# Side-chain swaps in a minibinder against a TerB family protein

## The starting interface

The starting design was a 68-residue minibinder modelled against a TerB family tellurite resistance protein from Myxococcia. All structures and binding effects described here were predicted by computation, and none was measured.

Target sequence: MLDQLDRRDRLRLVEFVCSFAWADLEVKPEERVFISRLISRLELDEEENLKVQQWLDRPPSLDGLDPISIPPAHRRIFLEEIEGLIESDGEVSEEERDSLEIFKQLLGD

Starting binder sequence: MEELVLEALRAEGFTEEEAEELFHDNRYFIELVEKLRRGSGVSRESAVEGLLRYLRRRYRRWKRRRRQ

Here is the predicted structure of the unmutated complex.
């Protein structure tokens, strides 16, 4: 599934996952591990990895976010990675499930 | 979106101070939801309903931990 994404969409996926991780204005250690593994699975290059490290230090800017730019065929992939992120600490809180349901509503059109 | 969220929180019984604190502490996520809402065409009311559920649970959990 991840191999269906081109480089631009792979970086956008990581940006999106990082944005979600920053929902409570911090990125938990377990979430950092998940994102590191996602970087590896996506085979991001050095320049792309440096961009992600910036997003782990500070929340990605939302000024350029455009969900229309996420093709419908890729939205399921994005939601699956968000679900993996919230499960990364081995327990899904009710507020994390509520946030996932919001994203499912918004991305599922 | 800010006014709708704050109004809805006050309607659920949060004080103005509680509603403002809850909005401020979750401002990034609320902005993210609004950006996604605009692109998907979801109504503001529908997005606020989901946000209220999230914010209420987050506030209760966070407040209980501070009581220790």
């Amino acid at each position: 599934m991840l191999d269906q994404l081109d480089r631009r969409d792979r970086l956008r996926l990581v940006e999106f996952v990082c944005s979600f991780a920053w929902a409570d204005l911090e990125v938990k250690p377990e979430e950092r591990v998940f994102i590191s593994r996602l970087i590896s699975r996506l085979e991001l290059d050095e320049e792309e990895n440096l961009k992600v490290q910036q997003w782990l230090d500070r929340p990605p800017s939302l000024d350029g976010l455009d969900p229309i730019s996420i093709p419908p065929a890729h939205r399921r992939i994005f939601l699956e990675e968000i679900e993996g992120l919230i499960e990364s600490d081995g327990e899904v809180s009710e507020e994390e499930r509520d946030s996932l349901e919001i994203f499912k509503q918004l991305l599922g059109d | 979106m800010e006014e709708l969220v704050l109004e809805a929180l006050r309607a659920e019984g949060f004080t103005e101070e509680e509603a403002e604190e809850l909005f401020h502490d979750n401002r990034y996520f609320i902005e993210l939801v609004e950006k996604l809402r605009r692109g998907s065409g979801v109504s503001r009311e529908s997005a606020v309903e989901g946000l209220l559920r999230y914010l209420r649970r987050r506030y209760r959990r966070w407040k209980r931990r501070r009581r220790q």

Binder helix 2 laid Tyr28, Phe29, Leu32, Val33 and Leu36 across a largely hydrophobic surface that included target Leu62, Ile102, Phe103 and Leu106. Helix 3 presented Tyr54 and several arginines to an acidic patch formed by target Asp24, Glu94, Glu95 and Asp98. Each mutant of the binder was built from, and compared with, the best design so far, called the reference.

## The helix 2 aromatics and helix 3 arginines

The first mutant combined Tyr28Ile, Gly39Ile, Leu51Tyr and Arg61Tyr. Tyr28 had hydrogen-bonded to target Ser19 and the Pro60 backbone while lying against Trp22, Pro59 and Leu62. Binder Gly39 and Leu51 had made marginal contact, and Arg61 had formed a salt bridge with target Glu95. This mutant was expected to be a far weaker binder. It could not be placed reliably on the target, so its contacts were unknown. Loss of the Tyr28 ring and hydroxyl was a plausible cause, although no swap was isolated.

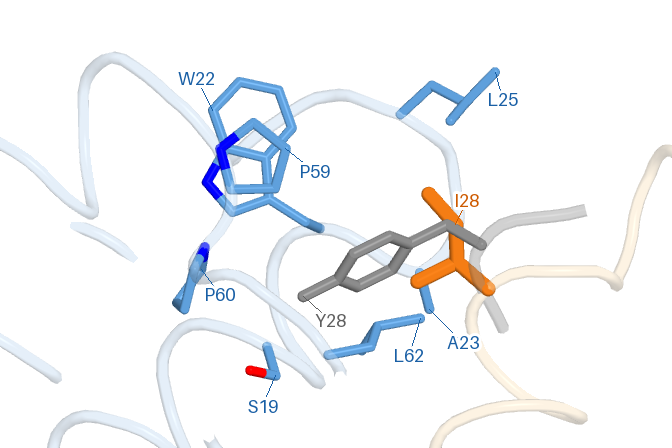
Tyr28Ile near target Ser19, Trp22, Pro60 and Leu62, with the old side chain in gray, the new one in orange and target residues in blue. Here and below, any dashes link polar atoms that lie close in one sampled model; the text counts only contacts that most of the models share.

Arg53Lys replaced an arginine that rested against target Asp98. Predicted binding was essentially unchanged. The lysine formed salt bridges with target Asp98 and Glu101, but competition from water may have left them little net value.

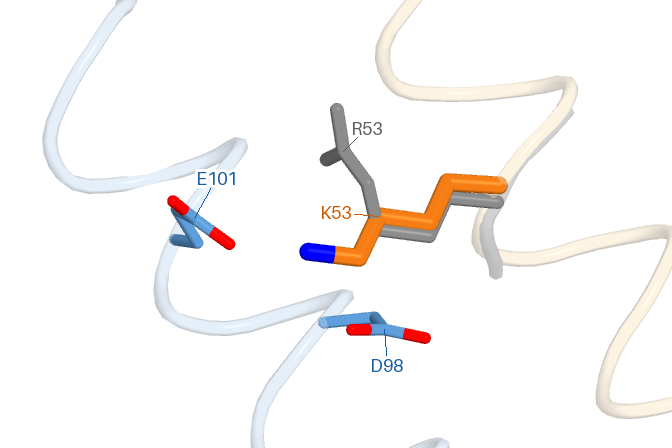
Arg53Lys beside target Asp98 and Glu101.

Arg58Thr exchanged a residue that was salt-bridged to target Asp24. The mutant matched the reference in silico. Threonine only grazed target Glu95, suggesting that the bridge was dispensable.

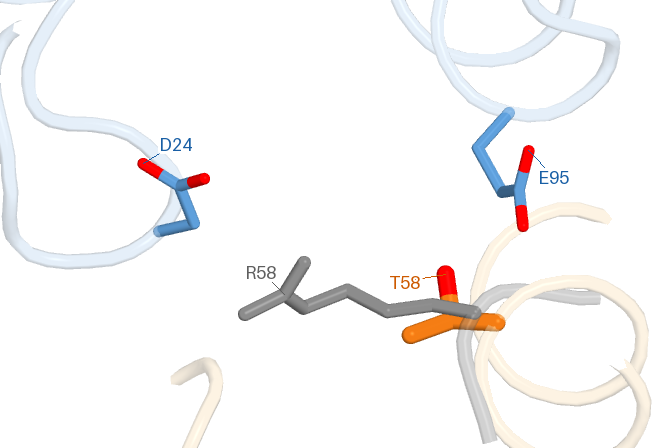
Arg58Thr with target Asp24 and Glu95.

## The hydrophobic face and its borders

Phe29Leu was paired with Gly50Asn. The phenylalanine had contacted target Ala23, Ser99, Ile102 and Phe103, while the glycine had scarcely reached Ile102. The pair made no clear difference in silico. Leucine retained target Ala23 and Phe103, and the asparagine met target Ile102 and hydrogen-bonded to Gln105, possibly offsetting the lost ring.

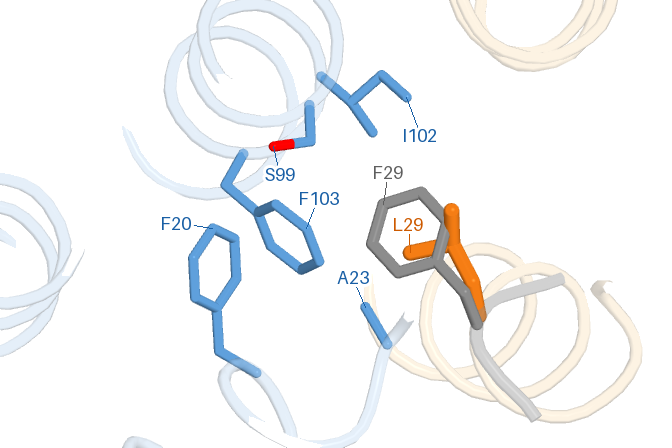
Phe29Leu among target Ala23, Ser99, Ile102 and Phe103.

The next mutant carried Leu32Met and Leu51Ile. Leu32 had sat against target Ser19, Leu62 and Phe103, with binder Leu51 at the fringe of target Ile102. Modelled binding stayed level. Methionine additionally reached target Phe20 and Leu65, but binder Leu36 lost target Phe16, so the packing may simply have been redistributed.

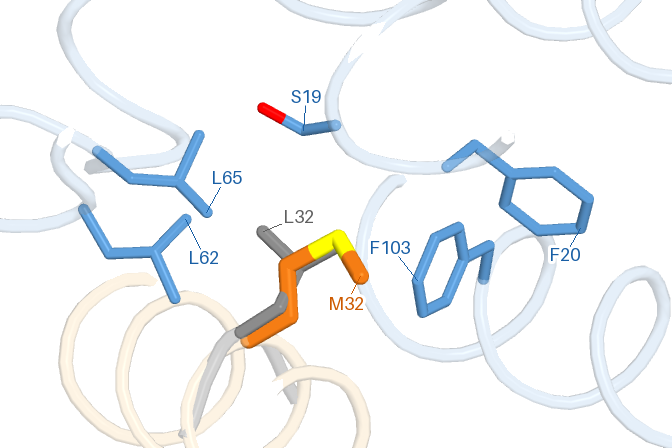
Leu32Met with target Ser19, Phe20, Leu62, Leu65 and Phe103.

Val33Trp and Arg61His altered a valine touching target Ile102 and Leu106 and the arginine paired with target Glu95. The mutant was expected to bind about as well as the reference. Tryptophan contacted only target Leu106, and histidine hydrogen-bonded to target Glu95. The larger side chain at position 33 apparently found no extra surface to cover.

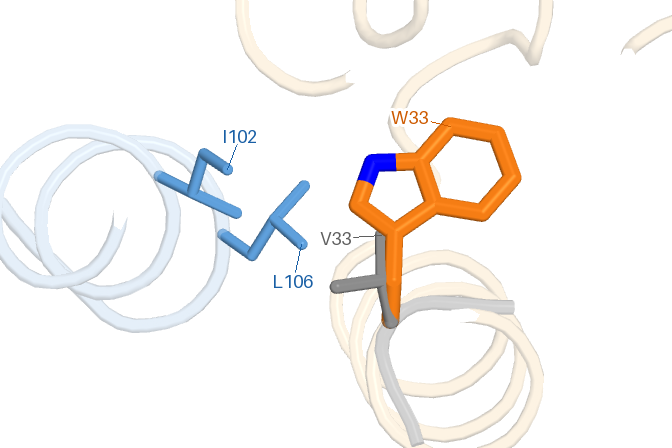
Val33Trp beside target Ile102 and Leu106.

Arg61Gly removed the side chain that bridged to target Glu95. In silico, performance held steady. Glycine made no lasting contact with the target, implying that this bridge contributed little.

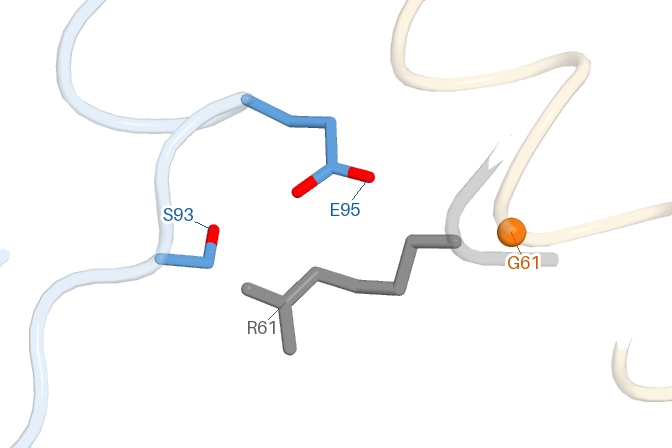
Arg61Gly near target Ser93 and Glu95.

Val33Ile added a carbon to the residue lying against target Ile102 and Leu106. No real change in affinity was predicted. Isoleucine kept the same partners, consistent with a position tolerant of different hydrophobic side chains.

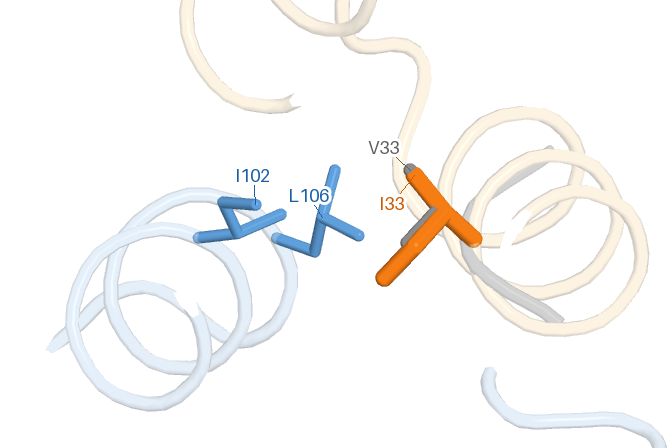
Val33Ile with target Ile102 and Leu106.

## The acidic patch and the binder loop

Arg57His replaced an arginine that lay along target Glu94, Glu95 and Asp98 and formed salt bridges with Glu94 and Asp98. The mutant outperformed the starting design in silico and became the reference. Histidine stayed against both glutamates and hydrogen-bonded to target Asp98. A compact polar ring may have cost less to immobilize than a flexible arginine, though the contacts alone did not explain the gain.

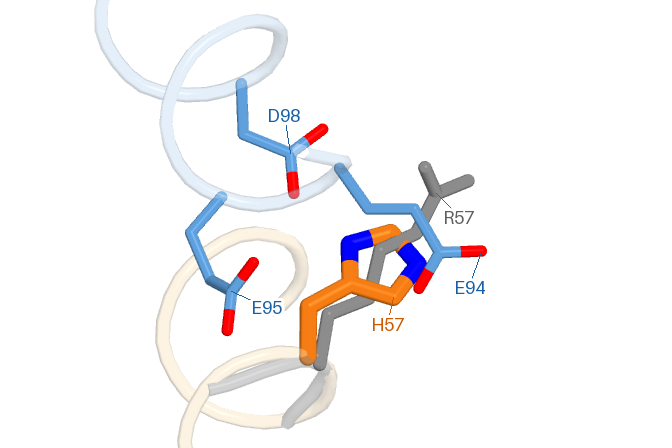
Arg57His facing target Glu94, Glu95 and Asp98.

Val42Ala shortened a loop residue in contact with target Gln105 and Leu106. Predicted binding was comparable to that of the new reference. Alanine only brushed target Leu106, and the hydrogen bond from binder Ser46 to target Gln105 disappeared, suggesting that this edge bore little of the load.

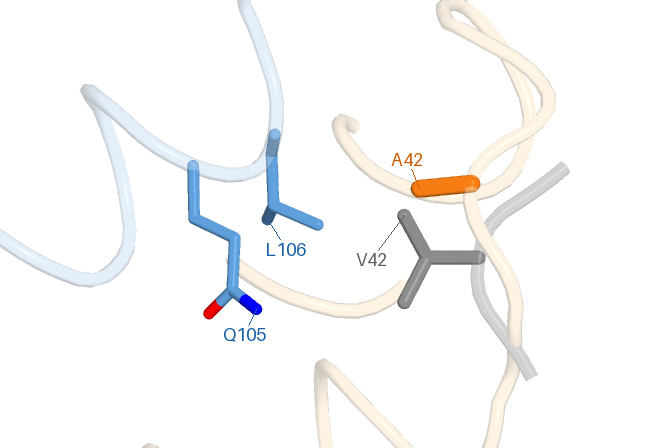
Val42Ala near target Gln105 and Leu106.

## The middle of helix 2 and the adjoining helix 3 face

Leu32Met was next combined with Leu36Val. Leu32 had touched target Ser19, Leu62 and Phe103, and binder Leu36 had touched target Phe16, Pro67, Phe103 and Leu106. This mutant was expected to be a stronger binder, and both swaps were carried forward. Methionine added target Phe16 and Phe20, while valine gave up Phe16 and gained target Leu65, Ile68 and Leu107. Because Leu32Met had brought no gain alongside Leu51Ile, the benefit probably depended on the valine or on the two fitting together.

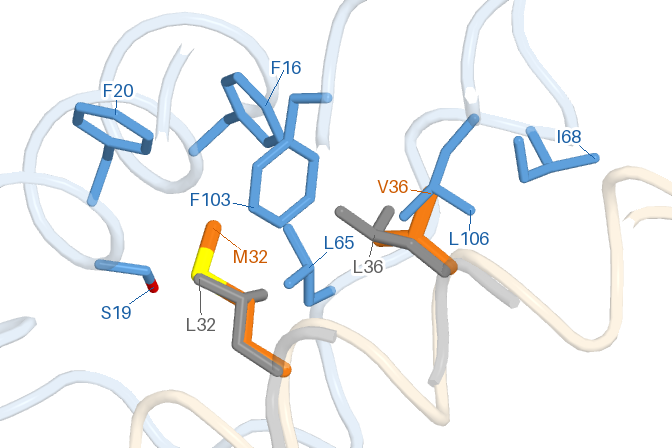
Leu36Val and Leu32Met among target Phe16, Phe20, Leu65, Ile68, Phe103 and Leu106.

Arg53Lys recurred in this background, where the arginine only skimmed target Asp98. The computed result was a near tie. Lysine rested against that aspartate without a salt bridge, again suggesting little preference between the two basic residues.

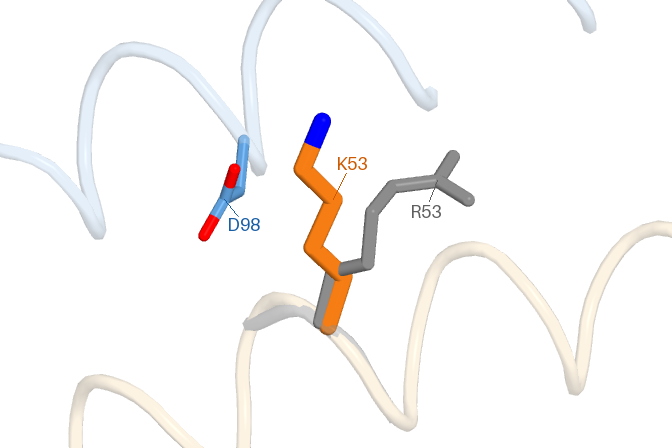
Arg53Lys beside target Asp98.

Val36Phe, Ser46Gln, Arg58Lys and Arg61Lys were introduced together. The valine had been surrounded by hydrophobic target residues including Ile68 and Phe103, the serine had hydrogen-bonded to target Gln105, and both arginines had contacted target Glu95. The mutant performed on a par with the reference in silico. Phenylalanine gained target Phe16 and Ile70 but lost Ile68, glutamine lacked the serine's hydrogen bond, and the lysines bridged to target Asp24 and Glu95. Position 36 thus seemed able to accommodate a large side chain as well as a small one.

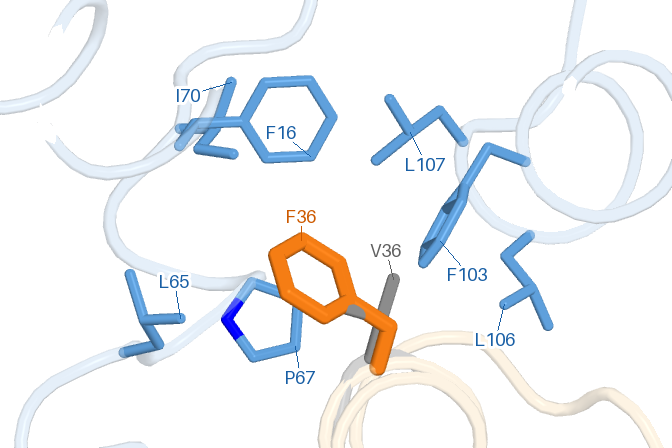
Val36Phe with target Phe16, Pro67, Ile70, Phe103 and Leu107.

Tyr54Asn exchanged a tyrosine that stretched across target Glu95, Asp98 and Ser99. In silico, the mutant underperformed by a wide margin. Asparagine hydrogen-bonded to target Ser99 and the Glu95 backbone, but neither it nor binder His57 packed against that glutamate. The new hydrogen bonds apparently could not replace the coverage of a larger side chain.

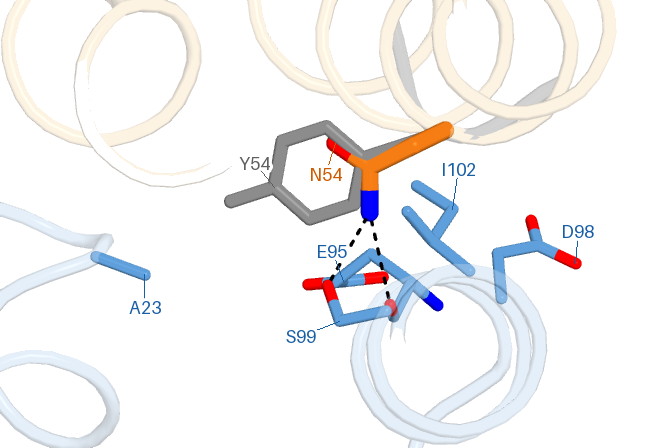
Tyr54Asn facing target Glu95, Asp98 and Ser99.

Another mutant combined Met32Phe, Ser46Ala, Tyr54Arg and Arg58Thr. The methionine had lain among target Phe16, Ser19, Phe20, Leu62 and Phe103, and the serine had bonded to target Gln105. The tyrosine had covered target Glu95, Asp98 and Ser99, with the arginine also against Glu95. The combination outperformed the reference in silico and replaced it.

Phenylalanine kept the methionine's partners and added target Ile68, while alanine and threonine made only faint contact. Binder Arg54 formed the same hydrogen bonds as the asparagine had, but also lay against target Glu95 and bridged to Asp24. Its reach and charge, or aromatic packing at position 32, could have explained the gain, but their contributions were not separated.

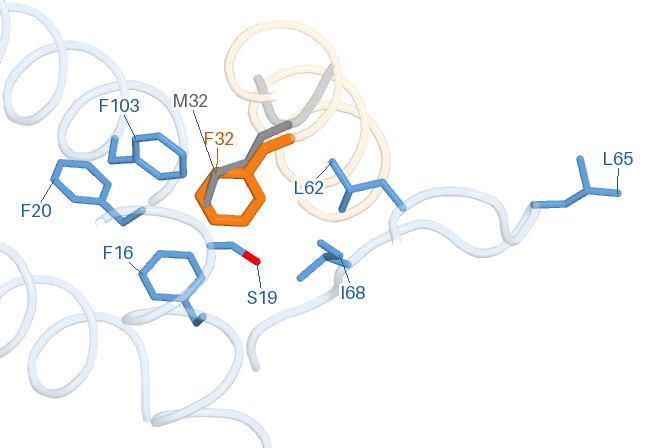
Met32Phe among target Phe16, Phe20, Leu62, Ile68 and Phe103.

## The ends of helix 2

Asp25Val, Lys35Tyr, Ser40Phe and Ala46Lys were made together. The aspartate and alanine had lightly touched target Leu25 and Gln105, respectively. The lysine had hydrogen-bonded to the target backbone at Gly64, Asp66 and, through its own backbone, Ile68, and the serine had bonded to the target Leu106 backbone. This mutant was expected to be a weaker binder and was not retained. Of those bonds, only the one to target Asp66 survived, although the phenylalanine spread over target Ser69, Ile70, Arg75, Leu106 and Leu107. Trading hydrogen bonds for bulk may have been costly, but no single swap could be blamed.

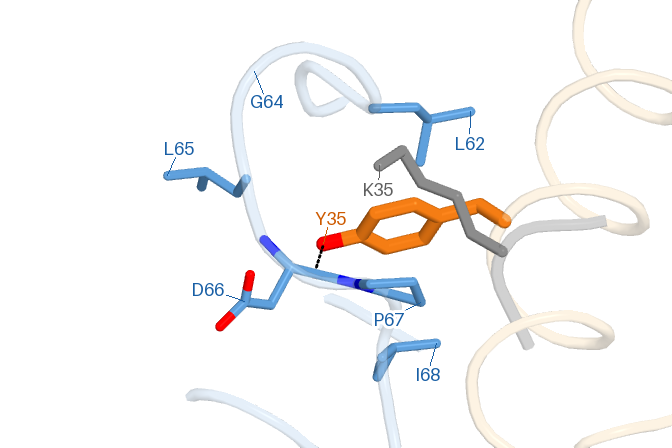
Lys35Tyr along target Leu62, Gly64, Asp66, Pro67 and Ile68.

## The complete interface

The best design overall carried Leu32Phe, Leu36Val, Ser46Ala, Tyr54Arg, Arg57His and Arg58Thr. It was expected to be a far stronger binder than the starting design, and its interface was modelled with confidence.

Final binder sequence: MEELVLEALRAEGFTEEEAEELFHDNRYFIEFVEKVRRGSGVSREAAVEGLLRRLRHTYRRWKRRRRQ

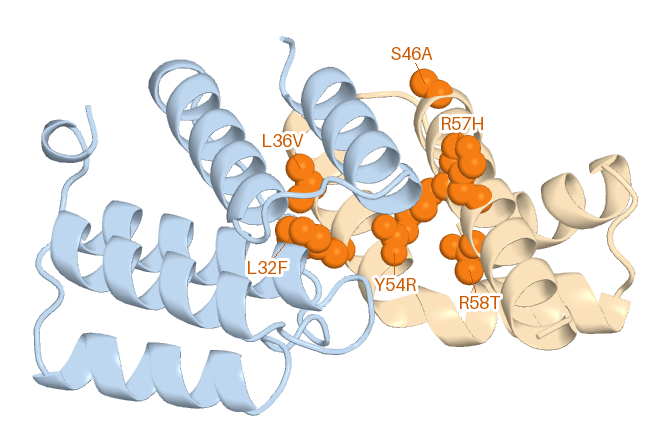
The final complex, with the target in pale blue, the binder in pale orange and side chains that differ from the start as orange spheres.

The predictions favored a hydrophobic helix 2 face over target Phe16, Phe20, Leu62 and Phe103. The best combination placed phenylalanine at binder position 32 and valine at 36, flanked by the hydrogen-bonding Tyr28 and Lys35. Positions 29, 33 and 36 tolerated other hydrophobic residues. Against the target's acidic patch, the predictions favored a long side chain at binder position 54, such as arginine or tyrosine, and histidine at 57, whereas salt bridges from 53, 58 and 61 made little difference. They argued most directly against shortening position 54 to asparagine and, less certainly, against replacing Tyr28 or exchanging the polar residues at 35 and 40 for bulky aromatics.